The target is a barstar (barnase inhibitor) domain-containing protein from Chitinimonas.

Target sequence: MPLIRIEFVNVSQVEDFYEQLEGQLELDYEMGHSLDAVYDVLTDTEGTIELVWHDAGFSRVALGDWFLRVMDVLNIVSTERDDLTVTLD

Starting antibody Fv, numbered sequentially along each chain: VH: QVQLVQSGAEVKKPGASVKVSCKGSGYTFTYYPMHWVRQAPGQRLEWIGEIVPLFGETKYNQKFKGRVTLTVDISASTAYMELSSLRSEDTAVYYCAREEFLHLVFLVLGIWGQGTLVTVSS VL: DVVMTQSPLSLPVTPGEPASISCRSSQSVSTGYRNTLLNWYLQKPGQSPQLLIYGVSNRASGVPDRFSGSGSGTDFTLKISRVEAEDVGVYYCMQDLQLPLTFGQGTKVEIK

A model of the two together, with the target as the first chain:
Amino acid sequence: MPLIRIEFVNVSQVEDFYEQLEGQLELDYEMGHSLDAVYDVLTDTEGTIELVWHDAGFSRVALGDWFLRVMDVLNIVSTERDDLTVTLD
Amino acid sequence: QVQLVQSGAEVKKPGASVKVSCKGSGYTFTYYPMHWVRQAPGQRLEWIGEIVPLFGETKYNQKFKGRVTLTVDISASTAYMELSSLRSEDTAVYYCAREEFLHLVFLVLGIWGQGTLVTVSS
Amino acid sequence: DVVMTQSPLSLPVTPGEPASISCRSSQSVSTGYRNTLLNWYLQKPGQSPQLLIYGVSNRASGVPDRFSGSGSGTDFTLKISRVEAEDVGVYYCMQDLQLPLTFGQGTKVEIK
């Protein structure tokens, strides 16, 4: 199975997240910019997924409550599949 | 190591104001919201508010609206809580506490200052 | 505001015996993705509060395994399987799902 490494860098607004996620997944379609679409894409992607969120403290502050909501989505996907990990640094 | 060090005890008269400081060290001060919590003698812990140091954005418990002001001095890595129009029931230990994440989703108050006793008496 | 209600408010114990503390929230404290934002803090005599349990059942770093948390919905329990002298203090449950953050009344555990 492939290894897919997704790194979030300098995420300071919601669209930074979607653009970086979509750009690193190399999809053959345009994903929606919603948390439901994030859930769907991550649950449908085959292979081992390593998500690394650099400077997550800054993103927490910059994104406010939305950061908490996307973390909820990442957490539930990581509990539903054992081949997805999330690292905050 | 991460530490929060608060200013010393204060004695105030009713109607005065008090400003308590909380100096953070051992971490990137602007990356973590700072919370303030108080505890009157024999009472439960009571959340006062939070400040996001990078932007100065604040959220307050409505109980204190109009009397509390949270500020920061980023260059000194120091947060401040000012409470005005003091009453005897404001006598309490005041804590600063830093927000942190545990396991992605659990926001906790993981690091606490030592507390600052504010006594309001005539 | 979410009201947190603890019982008992005073809990004298003999060292080596178990202790159990109940916390009830006035409404569910779960996120829409099934995480429950219920934490326990211990305030030892003369000290600041310290995190003991987070997310219902997860022990904070350095917390002995004699401490366990459980519960769901609006009813939560902290258990100490064998109380030791250093466990004395006031235990608080807290919700952090919504502002204002709210704490229970506290349960004072003391040696009798």

All structures and effects on binding are a prediction model's plausible estimates, not measurements.

## Step 1: heavy-chain H103N

Heavy-chain H103, in CDR-H3, only grazes target N75. With H103N, computed binding is about the same, and the starting design remains the current lead. Asparagine makes the same marginal contact, and shifts elsewhere, including a lost salt bridge to target D65, have little net effect.

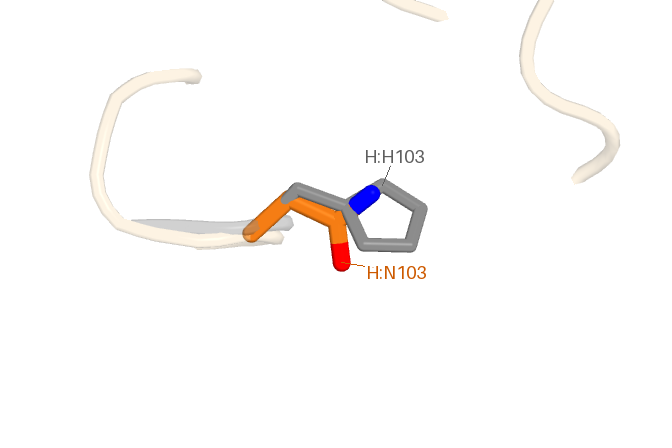
Heavy-chain H103N, with the old side chain gray and the new one orange; target residues, otherwise blue, are too distant to be drawn. The close-ups each come from a single predicted structure, whose polar contacts are dashed; the text counts only contacts that most of the models share.

## Step 2: heavy-chain F101L/H103N

H103N is now paired with a mutation of CDR-H3 F101, which rests against target R60, F67 and L68. The pair ranks higher and becomes the current lead. Leucine keeps only the F67 contact, and light-chain T31 gains a hydrogen bond to target D72. Since H103N alone is neutral, F101L probably drives the gain in this background, perhaps by letting the loops settle differently.

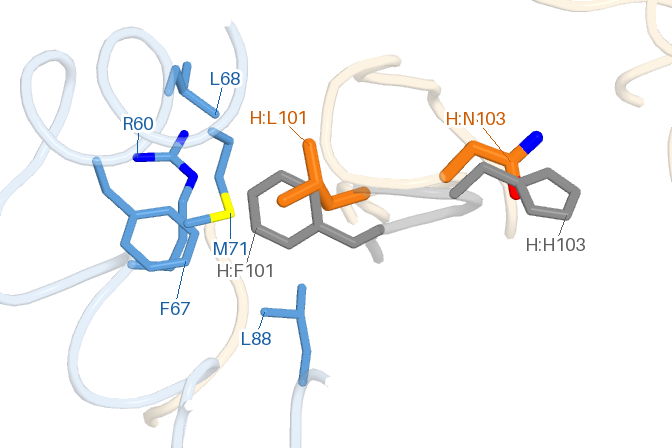
Heavy-chain F101L/H103N with target R60, F67, L68, M71 and L88.

## Step 3: heavy-chain F55L/V105K/L107I, light-chain N35S

Heavy-chain F55 touches target V61 and A62, heavy-chain V105 meets M71 and N75, and heavy-chain L107 meets L68. Light-chain N35 hydrogen-bonds to target D72. Computed binding goes down sharply, and no reliable complex is predicted. A charge beside target M71 and a shorter hydrogen-bonding side chain are both plausible causes.

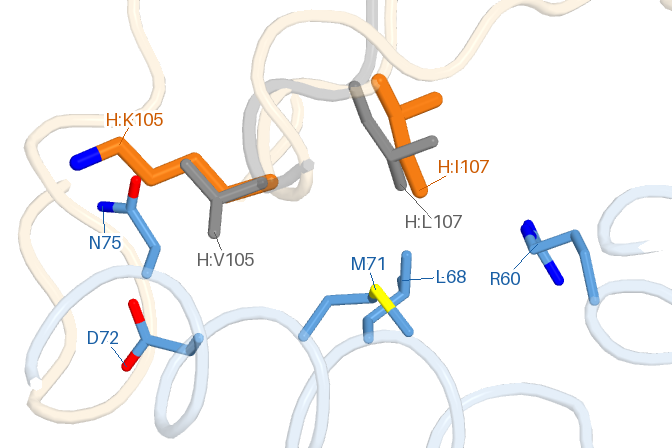
Heavy-chain V105K/L107I with target R60, L68, M71, D72 and N75.

## Step 4: heavy-chain P33F/V52F

Heavy-chain P33 in CDR-H1 and V52 in CDR-H2 both contact target V61. The double mutant is inferior by the score. Both rings reach V61, and heavy-chain F33 adds target R60, but heavy-chain Y31 loses target G57 and F58. Two large rings at one small patch probably displace their neighbors.

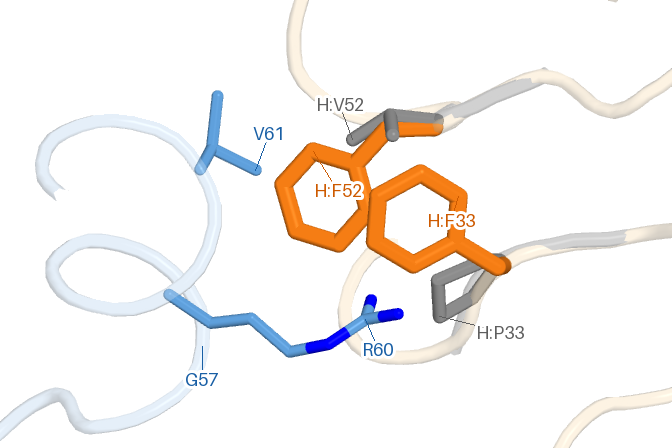
Heavy-chain P33F/V52F with target G57, R60 and V61, the old binder overlaid on the new pose.

## Step 5: heavy-chain L101F, light-chain D96S

Heavy-chain L101 touches target F67, whereas light-chain D96 in CDR-L3 has no steady partner on the target. The variant ranks about level with the current lead and is not retained. Phenylalanine regains target R60, and serine makes no stable contact. Leucine's advantage therefore seems to depend on context, though the contacts do not show why.

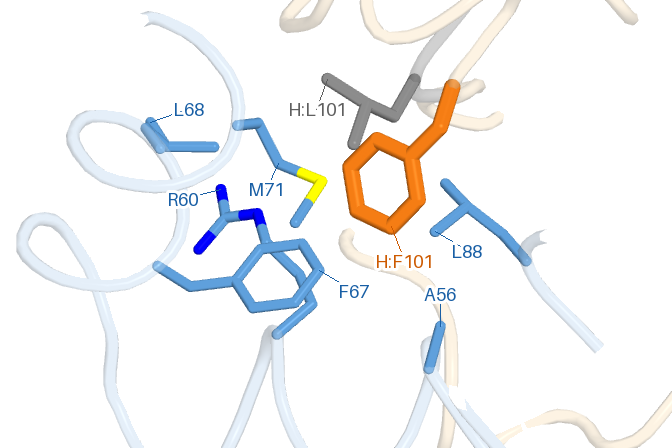
Heavy-chain L101F with target A56, R60, F67, L68, M71 and L88.

## Step 6: heavy-chain E99R/N103R

In CDR-H3, E99 forms a salt bridge with target R60, and N103 lies at the fringe of target N75. This variant ranks far lower, and its placement on the target is uncertain. The likeliest cause is the charge reversal at heavy-chain 99, which would turn attraction to R60 into repulsion, although N103R may contribute.

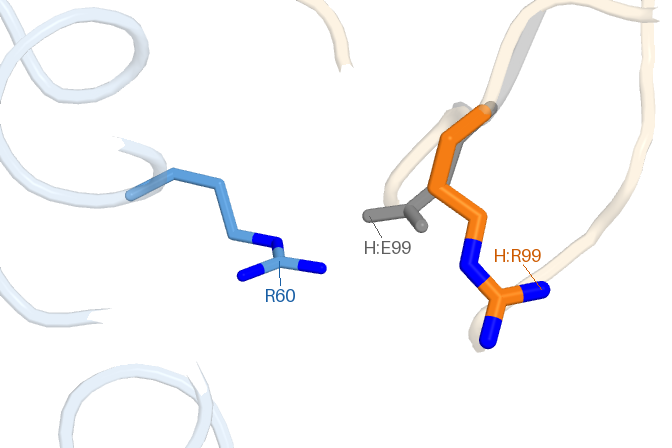
Heavy-chain E99R with target R60, the variant overlaid on the earlier design's pose.

## Step 7: heavy-chain Y31G/L104D/V105L, light-chain G32M

Heavy-chain Y31 covers target G57 and F58. Heavy-chain L104 and V105 share target M71 and N75, and the leucine also reaches target V86 and L88. Light-chain G32 grazes target D72. The result is far inferior by the score, with no dependable binding geometry. Placing aspartate on a largely nonpolar patch and removing the tyrosine ring could each be costly.

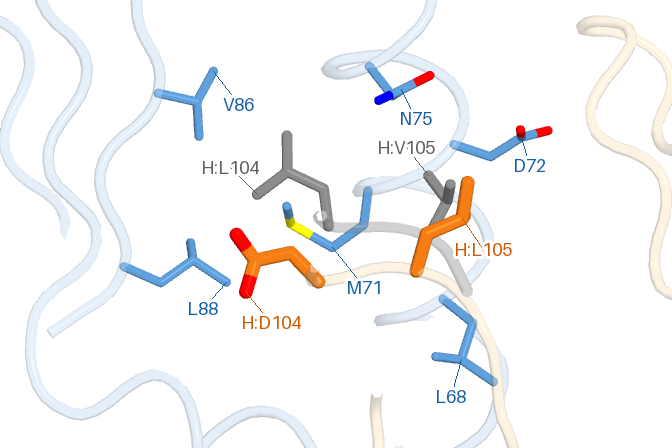
Heavy-chain L104D/V105L with target L68, M71, D72, N75, V86 and L88.

## Step 8: light-chain G32T

Light-chain G32 in CDR-L1, which only brushes target D72, is mutated alone. Computed binding is essentially unchanged, and glycine stays. Threonine finds no steady target contact, suggesting that this position lies at the edge of the interface.

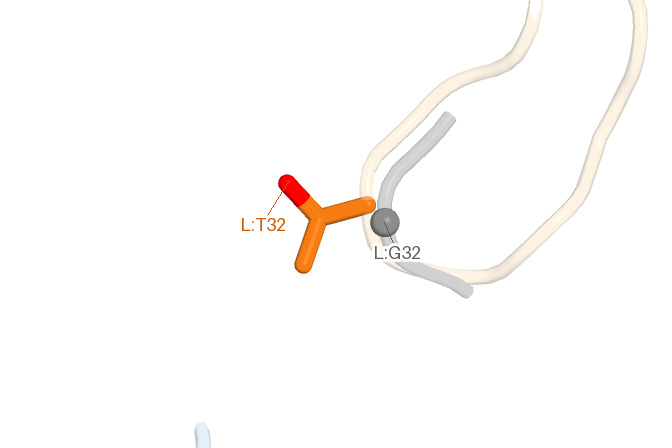
Light-chain G32T, with no target residue near enough to be drawn.

## Step 9: heavy-chain Y31N/P33Q/V105K, light-chain T31H

Heavy-chain Y31 contacts target G57 and F58, heavy-chain P33 meets V61, and heavy-chain V105 meets M71 and N75. Light-chain T31 hydrogen-bonds to target D72. Together the mutations rank lower. Asparagine preserves the tyrosine's contacts, but glutamine and lysine scarcely engage the target, and histidine loses the hydrogen bond. The salt bridge from heavy-chain K59 to target D65 also disappears, so several losses probably add up.

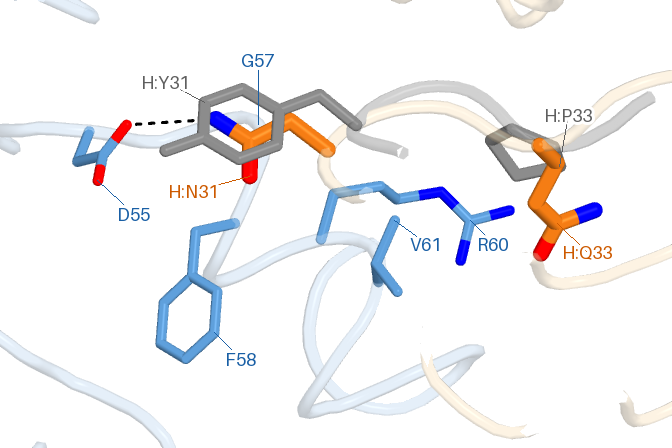
Heavy-chain Y31N/P33Q with target D55, G57, F58, R60 and V61.

## Step 10: heavy-chain Y31H/L104T

Heavy-chain Y31 lies on target G57 and F58, while heavy-chain L104 spans target M71, N75, V86 and L88. Computed binding goes down. Histidine keeps the tyrosine's partners, but threonine retains only L88. Reduced nonpolar packing at heavy-chain 104 is the likelier explanation, though neither mutation is tested alone.

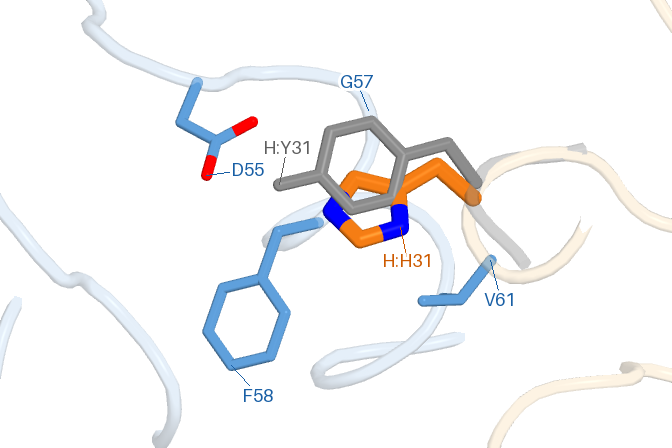
Heavy-chain Y31H with target D55, G57, F58 and V61.

## Step 11: heavy-chain P33I

Heavy-chain P33 sits against target V61. P33I is superior by the score and gives the new current lead. Isoleucine itself only skims target R60 and V61. Elsewhere, heavy-chain Y31 gains target D55 and heavy-chain L101 gains target L68, while polar links to target D65 and D72 are lost. The benefit may come from altered loop shape, as the contacts do not readily explain it.

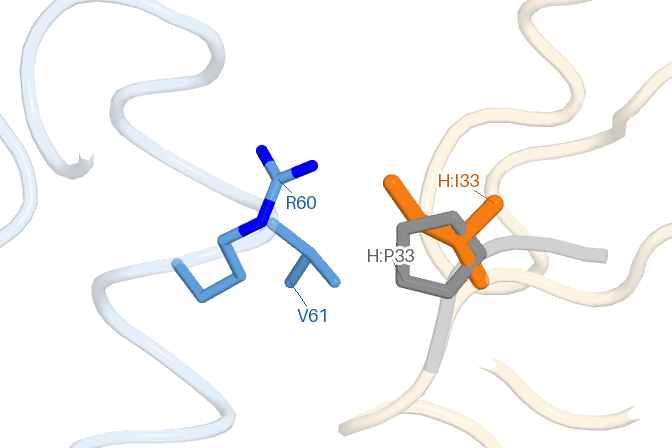
Heavy-chain P33I with target R60 and V61.

## Step 12: heavy-chain Y31Q/I33E

In CDR-H1, Y31 now touches target D55, G57 and F58, and I33 lightly contacts target R60 and V61. The variant ranks lower. Glutamine keeps G57 and F58 but not D55, and glutamate forms a salt bridge with R60. Because heavy-chain E99 already pairs with that arginine, a second acid may not repay the cost of shedding its water.

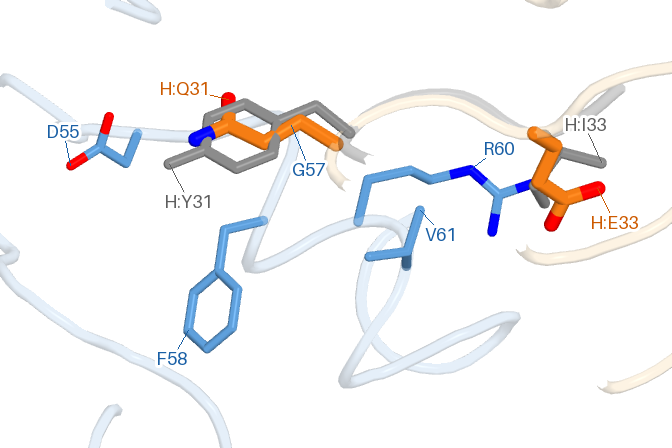
Heavy-chain Y31Q/I33E with target D55, G57, F58, R60 and V61.

## Step 13: heavy-chain I33A/L101F

Heavy-chain I33 borders target R60 and V61, and heavy-chain L101 rests on target F67 and L68. Computed binding goes down steeply, leaving no trustworthy model of the complex. L101F is tolerated in step 5, so suspicion falls on the small alanine or on the combination.

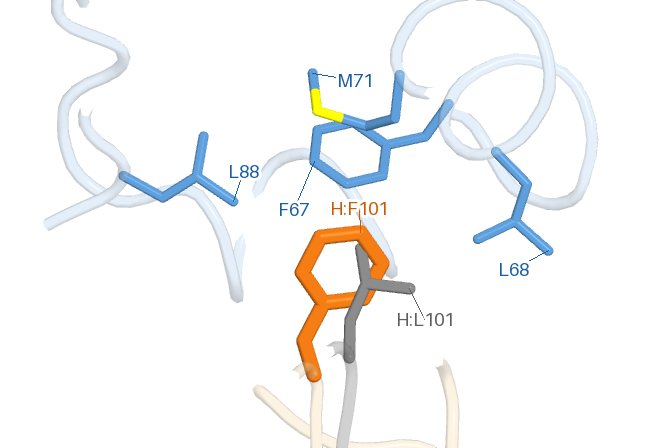
Heavy-chain L101F with target F67, L68, M71 and L88.

## Step 14: heavy-chain Y31Q/V52A

Heavy-chain Y31 contacts target D55, G57 and F58, and heavy-chain V52 contacts target V61. This pair ranks higher, and both mutations are carried forward. Glutamine hydrogen-bonds to D55 while keeping G57 and F58, and alanine hardly reaches V61. Heavy-chain I33 now packs against target R60, and heavy-chain K59 regains its bridge to target D65. A smaller residue at 52 may allow this arrangement, but the two contributions cannot be separated. The result also points to I33E as the liability in step 12.

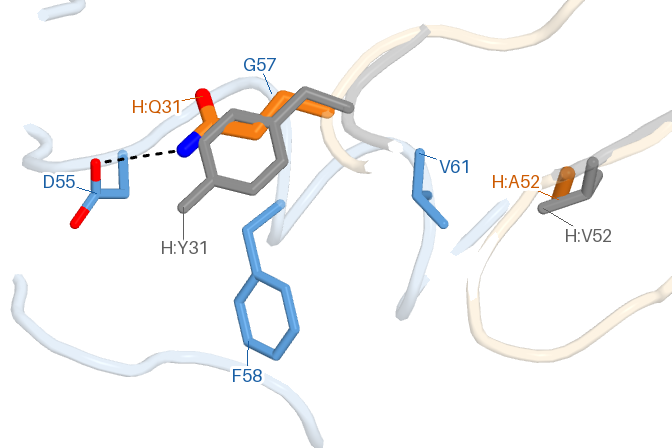
Heavy-chain Y31Q/V52A with target D55, G57, F58 and V61.

## Step 15: heavy-chain I33V/E99R/V105L, light-chain Y33F

Heavy-chain I33 and E99 both engage target R60, and heavy-chain V105 touches target N75. Light-chain Y33 lies along target D72, V73 and I76. By the score the variant is far inferior, and it cannot be placed with confidence. Three mutations are conservative, so the charge reversal shared with step 6 is the leading suspect.

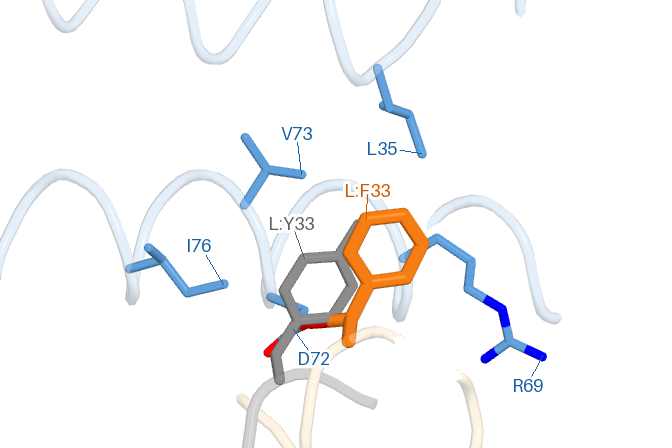
Light-chain Y33F with target L35, R69, D72, V73 and I76.

## Step 16: heavy-chain Q31Y/E99K/N103W, light-chain T31I

Heavy-chain Q31 engages target D55, G57 and F58, and heavy-chain E99 pairs with target R60. Heavy-chain N103 and light-chain T31 graze target N75 and D72, respectively. The combination ranks far lower. Tyrosine preserves the glutamine's contacts, isoleucine remains marginal, and tryptophan finds no steady partner. Lysine loses the salt bridge, and heavy-chain I33 also loses R60, again implicating a positive charge at heavy-chain 99.

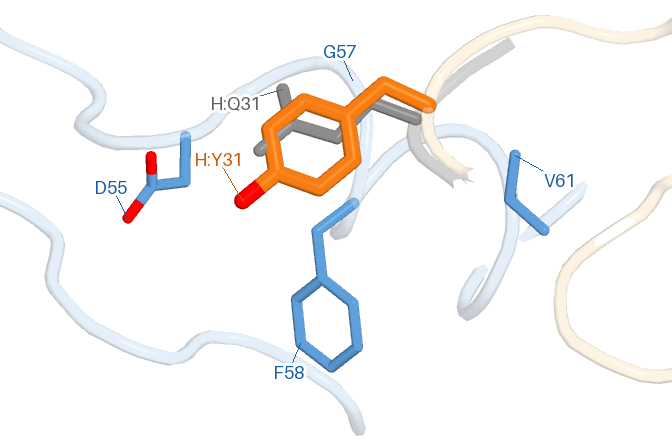
Heavy-chain Q31Y with target D55, G57, F58 and V61.

## Step 17: heavy-chain L54I/L107R, light-chain G32E/R34G

Heavy-chain L54 touches target F58 and heavy-chain L107 touches target L68; light-chain G32 and R34 have no steady target contacts. Computed binding goes up, and all four mutations are kept. Heavy-chain R107 retains L68 and adds a salt bridge to target D65. Heavy-chain I54 and light-chain G34 only brush target V61 and I76, respectively. The new bridge is a plausible but unisolated source of the gain, which comes despite heavy-chain R107 approaching the like charge of target R60, and light-chain E32 that of target D36.

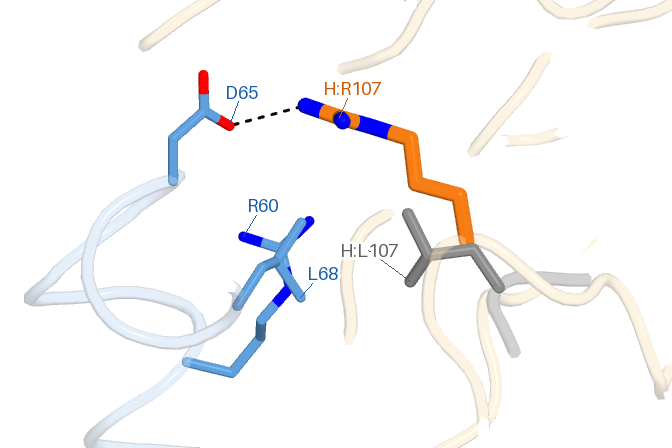
Heavy-chain L107R with target R60, D65 and L68.

## Final design and target preferences

The step 17 variant is the best overall and ranks far higher than the start, with a confidently predicted interface. It carries heavy-chain Y31Q/P33I/V52A/L54I/F101L/H103N/L107R and light-chain G32E/R34G.

Final sequence: VH: QVQLVQSGAEVKKPGASVKVSCKGSGYTFTQYIMHWVRQAPGQRLEWIGEIAPIFGETKYNQKFKGRVTLTVDISASTAYMELSSLRSEDTAVYYCAREELLNLVFRVLGIWGQGTLVTVSS VL: DVVMTQSPLSLPVTPGEPASISCRSSQSVSTEYGNTLLNWYLQKPGQSPQLLIYGVSNRASGVPDRFSGSGSGTDFTLKISRVEAEDVGVYYCMQDLQLPLTFGQGTKVEIK

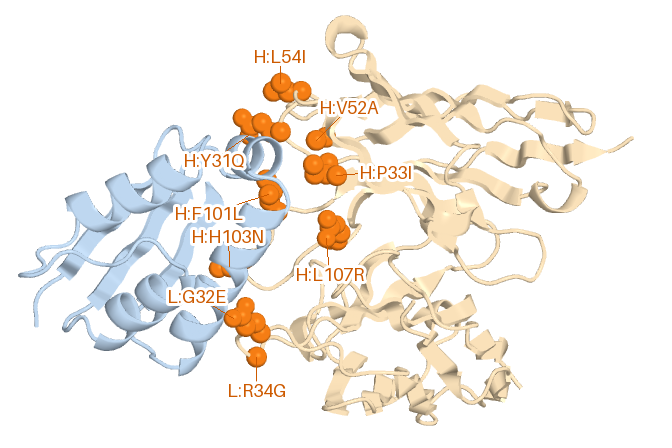
The final complex, with the target pale blue, the binder pale orange and side chains that differ from the start as orange spheres.

The predictions favor matched charges around a nonpolar helical surface: an acid at heavy-chain 99 for target R60, and bases at heavy-chain 59 and 107 for target D65. Hydrophobic heavy-chain I33, F55, L101 and F106 cover the target from A56 to M71, with isoleucine at 33 supported by a single mutation. Near target F58 and V61, heavy-chain Q31 is favored together with a small residue at 52.

Further along the target, heavy-chain L104 rests on N75, while heavy-chain N103, initially marginal, hydrogen-bonds to target N75 and the V86 backbone. Light-chain T31 and N35 supply small polar partners for target D72. Light-chain Y33 lays its ring on target L35, Y39, V73 and I76 and hydrogen-bonds to target D36.

The changes to avoid are inferred from combined mutations. The predictions disfavor lysine at heavy-chain 105, a short polar or acidic residue at heavy-chain 104, glutamate or alanine at heavy-chain 33, paired aromatic rings at heavy-chain 33 and 52, and, most consistently, a positive charge at heavy-chain 99.